Substitutions in a minibinder against a plant NAC domain protein

The target is a NAC domain-containing protein from Mesangiospermae, and the sequence may cover just one domain of it.

Target sequence: MAPVGLPPGFRFHPTDEELVNYYLKRKIHGLHIELDIIPEVDLYKCEPWDLAEKSFLPSRDPEWYFFGPRDRKYPNGFRTNRATRAGYWKSTGKDRRVMTQQHHGGGGAGGGARAIGMKKTLVYYRGRAPQGVRTDWVMHEYRLDDKDSEDTIAIQVCIITFIL

Starting binder, a 68-residue minibinder: MPKIFKMRAQNLETGEPVYLYVVKISEEEFEKVKNVMKFHYARQKDGYVVFFENEEEVRRFLRELERQ

Backbone model:
């Protein structure tokens, strides 16, 4: 029986910077991703508990990575709908900037960090908004911060996790 | 000579970051070896990636794959 996944004792653990600046950026621009191990999933057509089986990296840790549609907006562009059949994702706080971590000998003057994207954290609720019941499912959505392409950027990378 | 990549992982025992060695193989190559070799792998969109902790393991795998 061939073992699937990383060697015992290891897990896939890209940084926020790597997720945005390598995986997402290449995906959006149609560039080749050498380690193409993050599948595409329409997260709003799946319940969170069904997502583990869609991952290319089965893991004992409840953490899975997906590319998916960025935001489903109504035709007027003012709202996003993050509902699934059984519930909905709701933002839990302010979006956070994803920064580069470029180091040039311990950093200080001249080693400026730059914002390269945004990270949003959401919690899944079962039922219909706003009366849903909070679950232990969490999503982190990462998006590229590129103003010149805002109307054409339709892809984000997501981490789905179950917090025990 | 197949290309060897590195992938950032986390050592779960220490919490420290570590890079694993990664080799891509085709569907055809995977079918040749899946029942005769032991290795850690994951599916890609097109083919498979195989994971190793060091370069010596990579070299042994590639040599054996060529023999199959």
């Amino acid at each position: 029986m061939a073992p699937v996944g990383l060697p015992p004792g290891f897990r896939f653990h890209p940084t926020d910077e790597e997720l945005v600046n390598y995986y997402l950026k290449r995906k959006i621009h149609g560039l080749h991703i050498e380690l193409d191990i993050i599948p595409e999933v329409d997260l709003y057509k799946c319940e969170p508990w069904d997502l583990a089986e869609k991952s290319f990296l089965p893991s004992r840790d409840p953490e899975w990575y997906f590319f998916g549609p960025r935001d489903r907006k109504y035709p007027n562009g003012f709202r996003t709908n993050r509902a699934t059949r059984a519930g909905y994702w709701k933002s839990t706080g302010k979006d956070r900037r994803v920064m580069t971590q470029q180091h040039h000998g311990g950093g200080g003057a001249g080693g400026g960090a730059r914002a390269i994207g945004m990270k949003k954290t959401l919690v899944y609720y079962r039922g219909r908004a706003p009366q849903g019941v909070r679950t232990d499912w969490v999503m982190h959505e990462y998006r590229l911060d590129d103003k010149d392409s805002e109307d054409t950027i339709a892809i984000q990378v997501c981490i789905i996790t179950f917090i025990l | 000579m197949p290309k060897i990549f590195k992938m950032r992982a986390q050592n779960l025992e220490t919490g420290e970051p570590v890079y694993l060695y990664v080799v891509k193989i085709s569907e055809e190559e995977f079918e040749k070896v899946k029942n005769v070799m032991k290795f850690h792998y994951a599916r890609q969109k097109d083919g498979y990636v195989v994971f190793f902790e060091n370069e010596e393991e990579v070299r042994r795998f590639l040599r054996e794959l060529e023999r199959q």

All structures and binding effects described here are computed predictions, and none has been measured.

The first trial combines K6R, Q10E, L12F and F39R in the binder, and the set is predicted to be harmless, with no real gain. E10, on the binder's first strand, keeps the backbone hydrogen bond to target R11 and adds a salt bridge to it and a hydrogen bond to target H13. F12 reaches target P62, while R6 and R39 make no lasting contact. Binder L20, V22 and H40 each lose a contact, which may offset the additions. The starting design remains the parent sequence, the one on which the next substitutions are made.

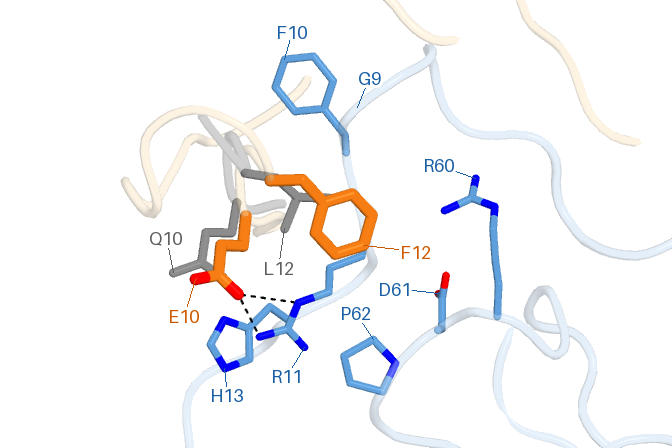
L12F and Q10E near target G9, F10, R11, H13 and P62, with old side chains in gray, new ones in orange and target residues in blue. Only one of the repeated predictions is pictured each time, with dashes for its possible hydrogen bonds; a bond that most other predictions lack is treated as absent in the text.

The second trial, A9E, leaves the binder far less likely to bind, by the model. The original alanine sits in the first strand and only grazes target L6, R11 and H13. The variant cannot be placed reliably on the target, so there are no new contacts to read. A plausible inference is that this spot lies too close to the target to take a longer, charged side chain. The alanine stays.

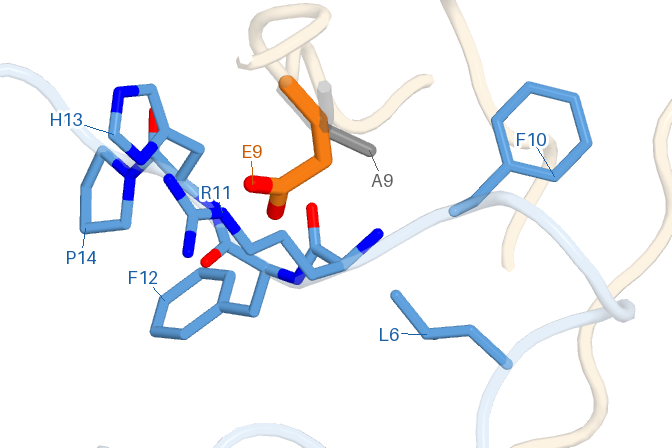
A9E, with the variant overlaid on the earlier design's pose, beside target L6, F10, R11, F12 and H13.

With F5L and A42L, the third trial is predicted to bind more tightly. On the binder's third strand, A42 hardly reaches target F56 and L57, whereas leucine rests against target G5 and L57. The smaller L5 keeps its contact with target E34 but gives up L35, and binder K3 gains a salt bridge to target E34. Filling the space beside target L57 with a nonpolar group could explain the gain, though neither substitution is tested alone. Both enter the parent sequence.

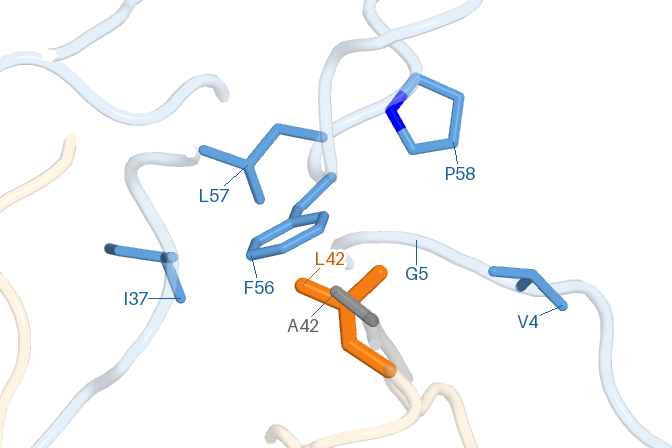
A42L beside target G5, F56 and L57.

The fourth trial pairs E13K with F51H and is predicted to be very harmful. Binder position 13 is in a loop that scarcely meets the target before or after. On the fourth strand, H51 touches the same target L6 and P7 as the phenylalanine, so the contacts alone do not explain the drop. A more polar ring may suit those nonpolar neighbors poorly, but the charge reversal at 13 could also matter. Neither is kept.

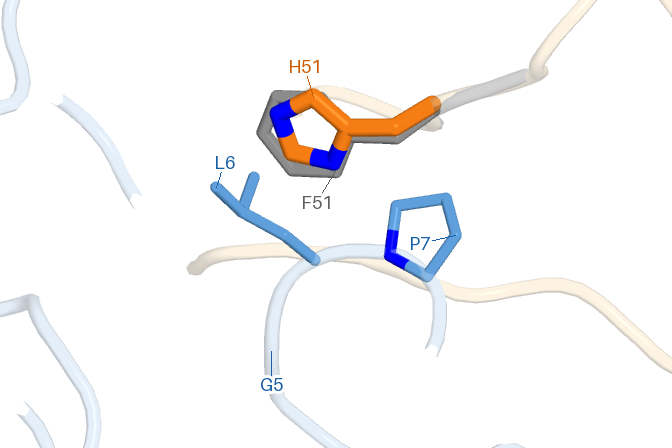
F51H next to target G5, L6 and P7.

Much weaker binding is predicted for the fifth trial, L12F, K38R, H40R and E53D. Binder H40 lies against target P3, L6, P7 and P8. Arginine there adds a hydrogen bond to the target L6 backbone but loses P7, as does the shortened D53. F12 trades target F10 for D61, and position 38 stays clear of the target. Poorer coverage of target P7 and F10 may contribute, although no single substitution can be blamed. The parent sequence is unchanged.

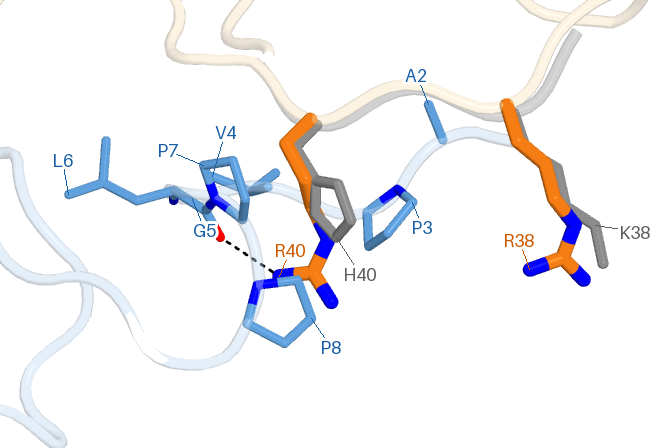
H40R and K38R along the target stretch from A2 to P8.

The sixth trial, R8Y, A9L, E13L and L42F, is also predicted to bind more weakly. Binder R8 has a backbone hydrogen bond to target H13 and a salt bridge to target E18, and tyrosine keeps neither. L9 now presses on target L6, F10, R11 and F12, F42 spreads to target V4, L6 and P58, and L13 stays out of contact. Meanwhile binder N11 and L12 lose target F10. The added bulk may push the first strand out of place, a reminder that extra contacts need not mean a better fit. The set is dropped.

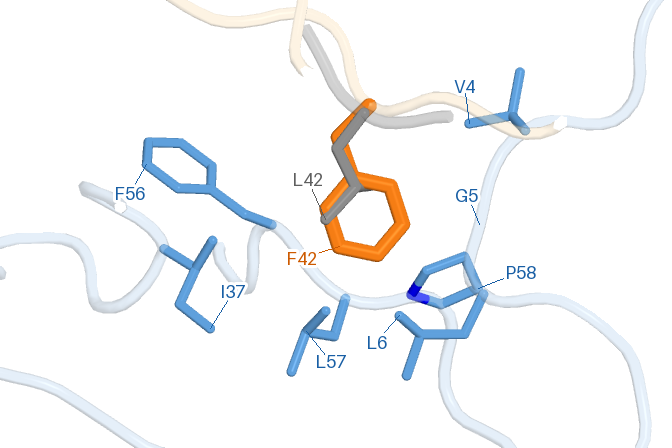
L42F among target V4, G5, L6, L57 and P58.

Y41W, the seventh trial, is predicted to be harmless. The tyrosine, on the binder's third strand, lies against target P3 and V4 and shares a backbone hydrogen bond with G5. Tryptophan keeps that bond, covers target A2 and V4, and bonds to the backbones of A2 and P3. Since much of this pairing runs through the main chain, either aromatic side chain may serve. The parent sequence keeps Y41.

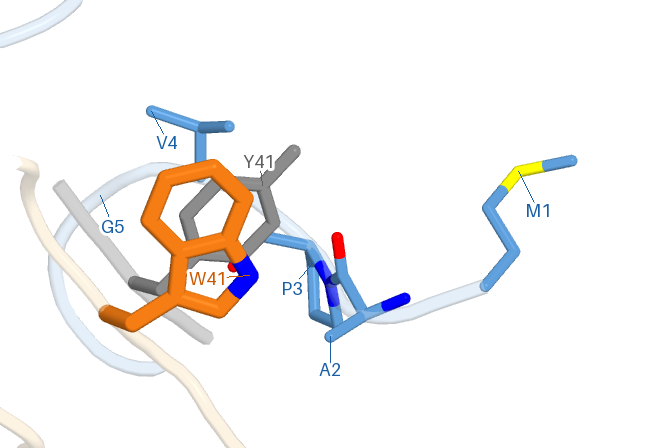
Y41W beside target A2, P3, V4 and G5.

The eighth trial, L20M, makes no real difference to predicted binding. Leucine on the binder's second strand touches target L6 and F10, and methionine touches P7 and F10 instead. It looks like an even exchange within one nonpolar patch, and L20 is retained.

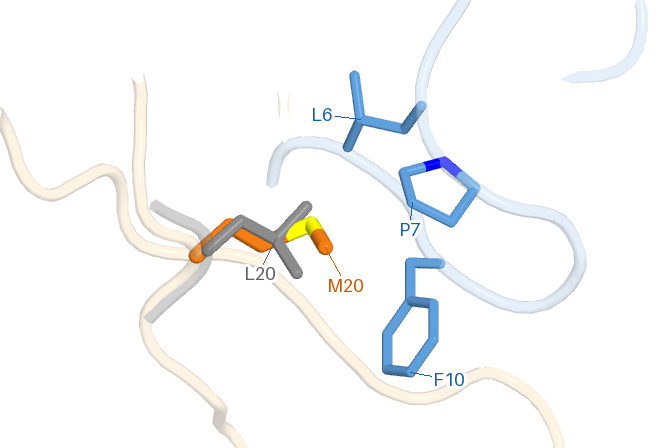
L20M facing target L6, P7 and F10.

In the ninth trial, K38L is likewise predicted to be harmless. The lysine, in a binder loop, has no persistent partner on the target. Leucine meets target P3, and neighboring binder F39 meets target A2. These contacts near the end of the target chain apparently add little, and the substitution is not adopted.

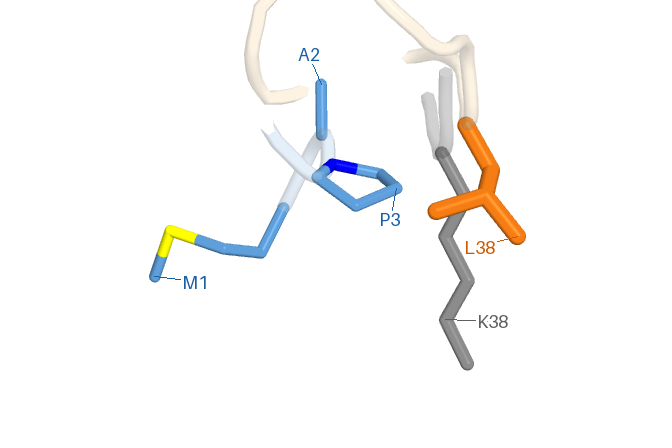
K38L near target M1, A2 and P3.

The tenth trial is M7L, which is predicted to be helpful. Both side chains extend from the binder's first strand into a hydrophobic cluster of target L6, F12, L35 and I37. With the same partners before and after, the contacts leave the gain largely unexplained. Leucine is branched and less flexible than methionine, so it may fit more snugly and lose less freedom on binding. L7 joins the parent sequence.

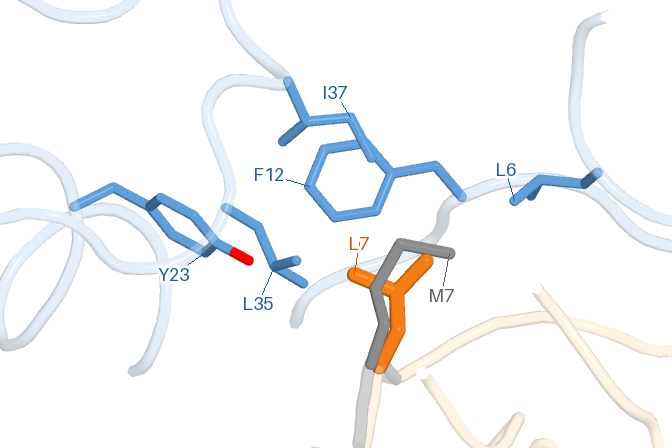
M7L among target L6, F12, L35 and I37.

L5N, A9T, L12Q and Y41L make up the eleventh trial, which is far less likely to bind, by the model. N5 loses target L35 and only brushes E34, and T9 makes just glancing contacts. Q12 adds a hydrogen bond to target R60, while L41 keeps the backbone pairing but no longer lies against target P3. Elsewhere, binder R8 loses its backbone bond to target H13, L7 loses target L6, and N11 loses target F10. This suggests a loosened first strand, without showing which substitution is responsible. None is carried forward.

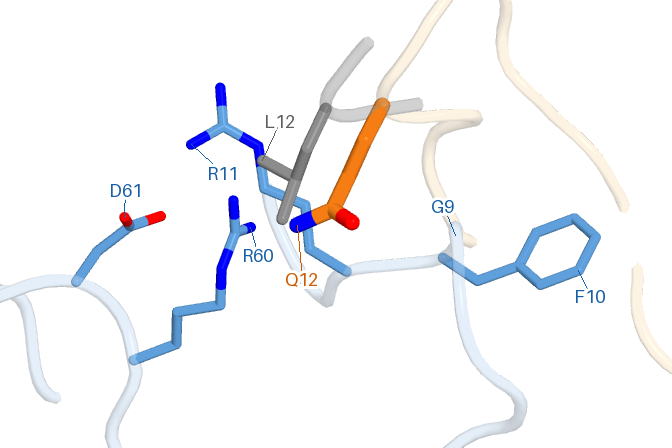
L12Q near target G9, F10, R11, R60 and D61.

The twelfth trial tests L12F alone, and it is predicted to be harmful. Phenylalanine in this binder loop keeps the backbone bond to target G9 and the contacts with G9, F10 and R11, but loses leucine's contact with target D61. The rigid ring may fit less well, though the contact change is small. The same substitution belongs to the harmless first set, so its cost may depend on its surroundings. L12 stays.

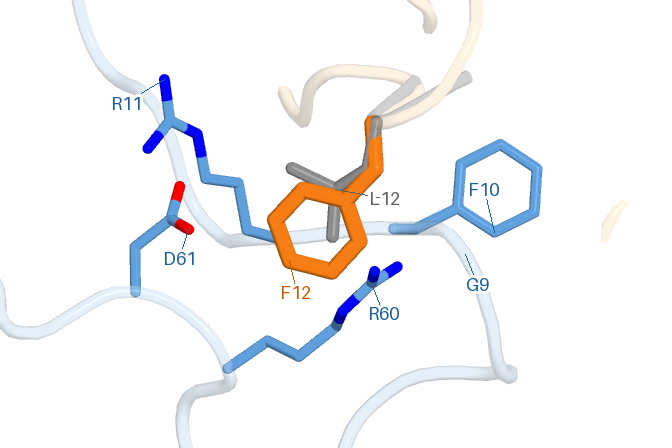
L12F beside target G9, F10, R11 and D61.

For the thirteenth trial, L7Y, Q10N, Y41K and F51V, the model predicts much weaker binding. Y7 loses target F12, N10 loses the side-chain hydrogen bond to target R11, K41 covers less of the target's N-terminal stretch, and V51 loses target G5. Binder R8 again loses its backbone bond to target H13. Tyrosine may be too large and polar for the hydrophobic cluster, but these effects cannot be separated. The set is discarded.

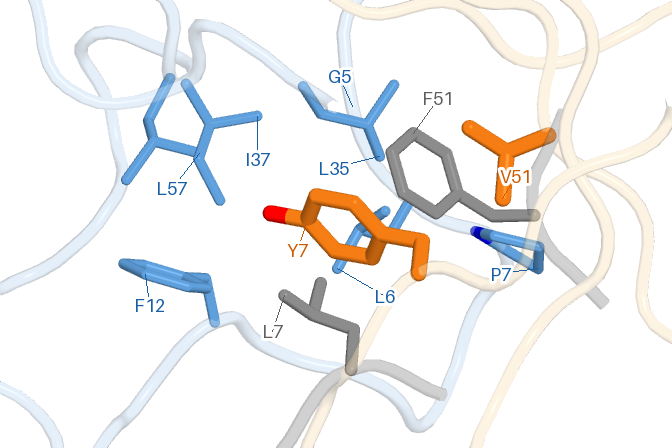
L7Y and F51V with target G5, L6, P7, F12, L35 and I37.

R8P, the fourteenth trial, is predicted to bind more tightly. Proline gives up arginine's contact with target T15, keeps P14 and E18, and adds F12. Binder Y19 also gains a hydrogen bond to target E18. The backbone bond to target H13 survives, which implies that it uses the binder's carbonyl, since proline has no amide hydrogen. Proline often disrupts strands, but here its compact ring may hold the backbone in a suitable shape while nestling against the target. It becomes part of the parent sequence.

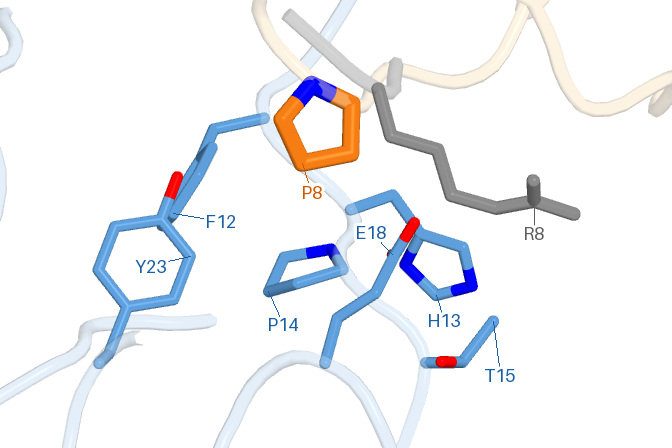
R8P beside target F12, H13, P14, T15 and E18.

The fifteenth trial brings P17D, Y21K, N35G and V49A, together predicted to be helpful. Binder positions 21 and 35 do not engage the target, and D17 only skims target H13. Shrinking V49, on the fourth strand, nearly removes its contact with target L35, while binder K24 gains that contact and K45 meets target D36. The contacts offer no clear explanation, and effects on the binder's own fold are possible. All four are carried forward, with no individual credit.

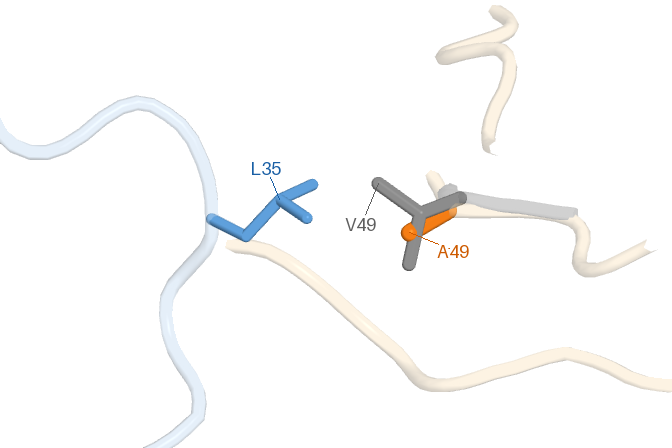
V49A next to target L35.

Weaker binding is predicted for the sixteenth trial, L7Q. Glutamine still reaches target F12, L35 and I37 but loses L6, and adjacent binder P8 loses target E18. Placing an amide among nonpolar side chains probably costs its hydrogen bonds to water without replacing them. L7 is kept.

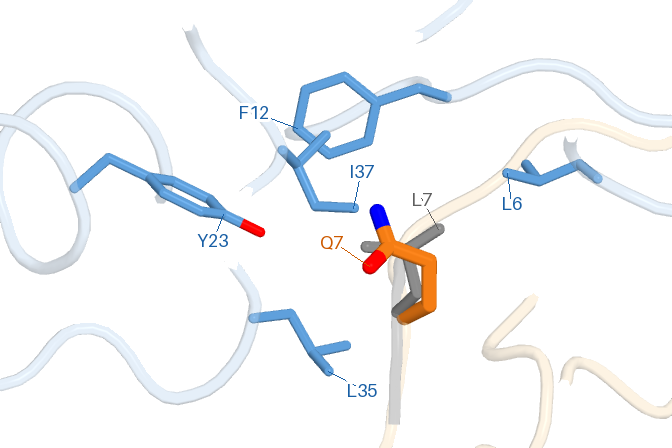
L7Q among target L6, F12, L35 and I37.

The seventeenth trial, H40F with E53H, leaves predicted binding about where it was. F40 touches the same target P3, L6, P7 and P8 as histidine, and H53 adds target P7 to its contact with F10. Either ring at binder position 40 seems able to lie against the prolines. The parent sequence does not change.

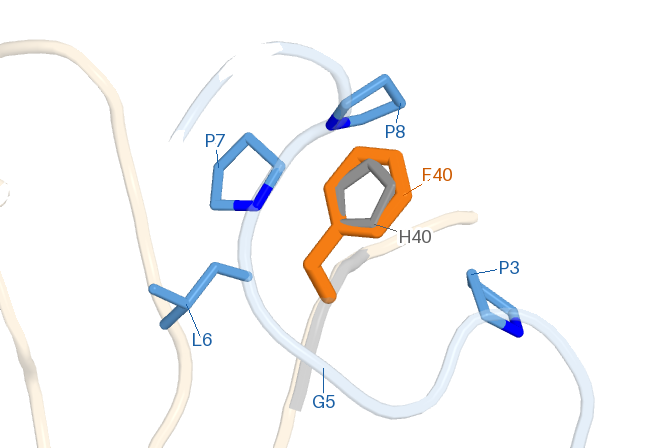
H40F against target P3, L6, P7 and P8.

In the eighteenth trial, K6E and K34R are predicted to be harmless. Binder position 6 only grazes target L35 with either charge, and R34, in the binder's helix, just skims target M1 and A2. Both seem too peripheral to matter much, and neither is kept.

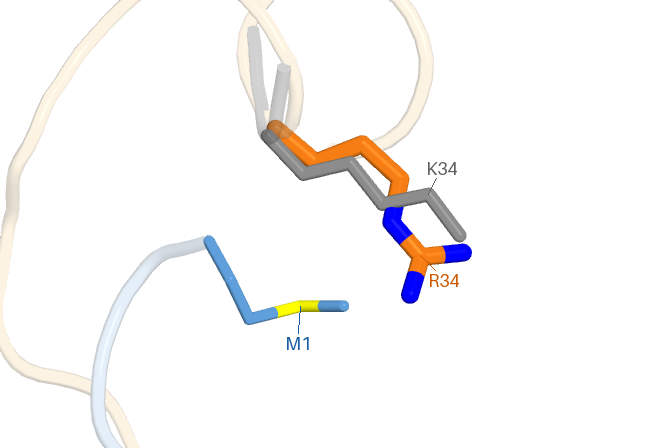
K34R near target M1.

The best design overall is the one from the fifteenth trial, carrying F5L, M7L, R8P, P17D, Y21K, N35G, A42L and V49A. By the model, it is far more likely to bind than the starting design, and its interface is predicted with confidence.

Final binder: MPKILKLPAQNLETGEDVYLKVVKISEEEFEKVKGVMKFHYLRQKDGYAVFFENEEEVRRFLRELERQ

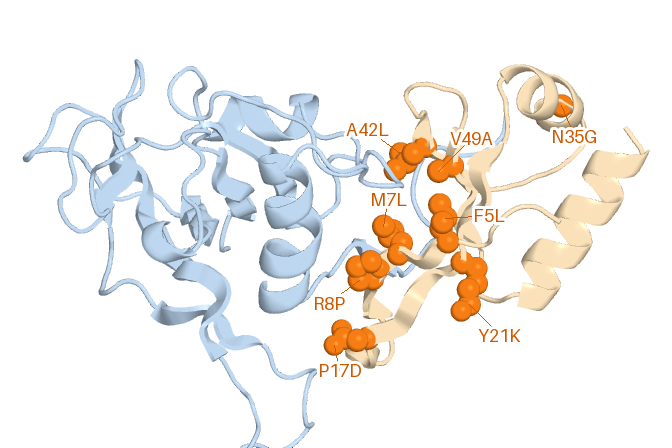
The final complex, with the target in pale blue, the binder in pale orange and side chains that differ from the start as orange spheres.

The predictions favor a binder that pairs its backbone with the target's N-terminal region and covers the nonpolar side chains there. Binder positions 8, 10 and 12 bond to the backbones of target H13, R11 and G9, and position 41 to those of target P3 and G5. The clearest side-chain preferences are leucine at binder position 7, facing target L6, F12, L35 and I37, and proline at 8, against target F12 and P14. Alanine at 9 and leucine at 12 are worth keeping. Leucines at 5 and 42, near target E34 and L57, are favored as a pair.

Around target L6, P7 and F10, the predictions accept leucine or methionine at binder position 20 and histidine or phenylalanine at 40. Phenylalanine at 51 is the safer choice, though its replacements appear only in groups. Tyrosine or tryptophan suits 41, and positions 6, 34 and 38 look permissive. The model disfavors glutamate at 9, glutamine at 7 and, on its own, phenylalanine at 12. Combinations that break the backbone bond to target H13 also fare poorly, even when they add contacts elsewhere.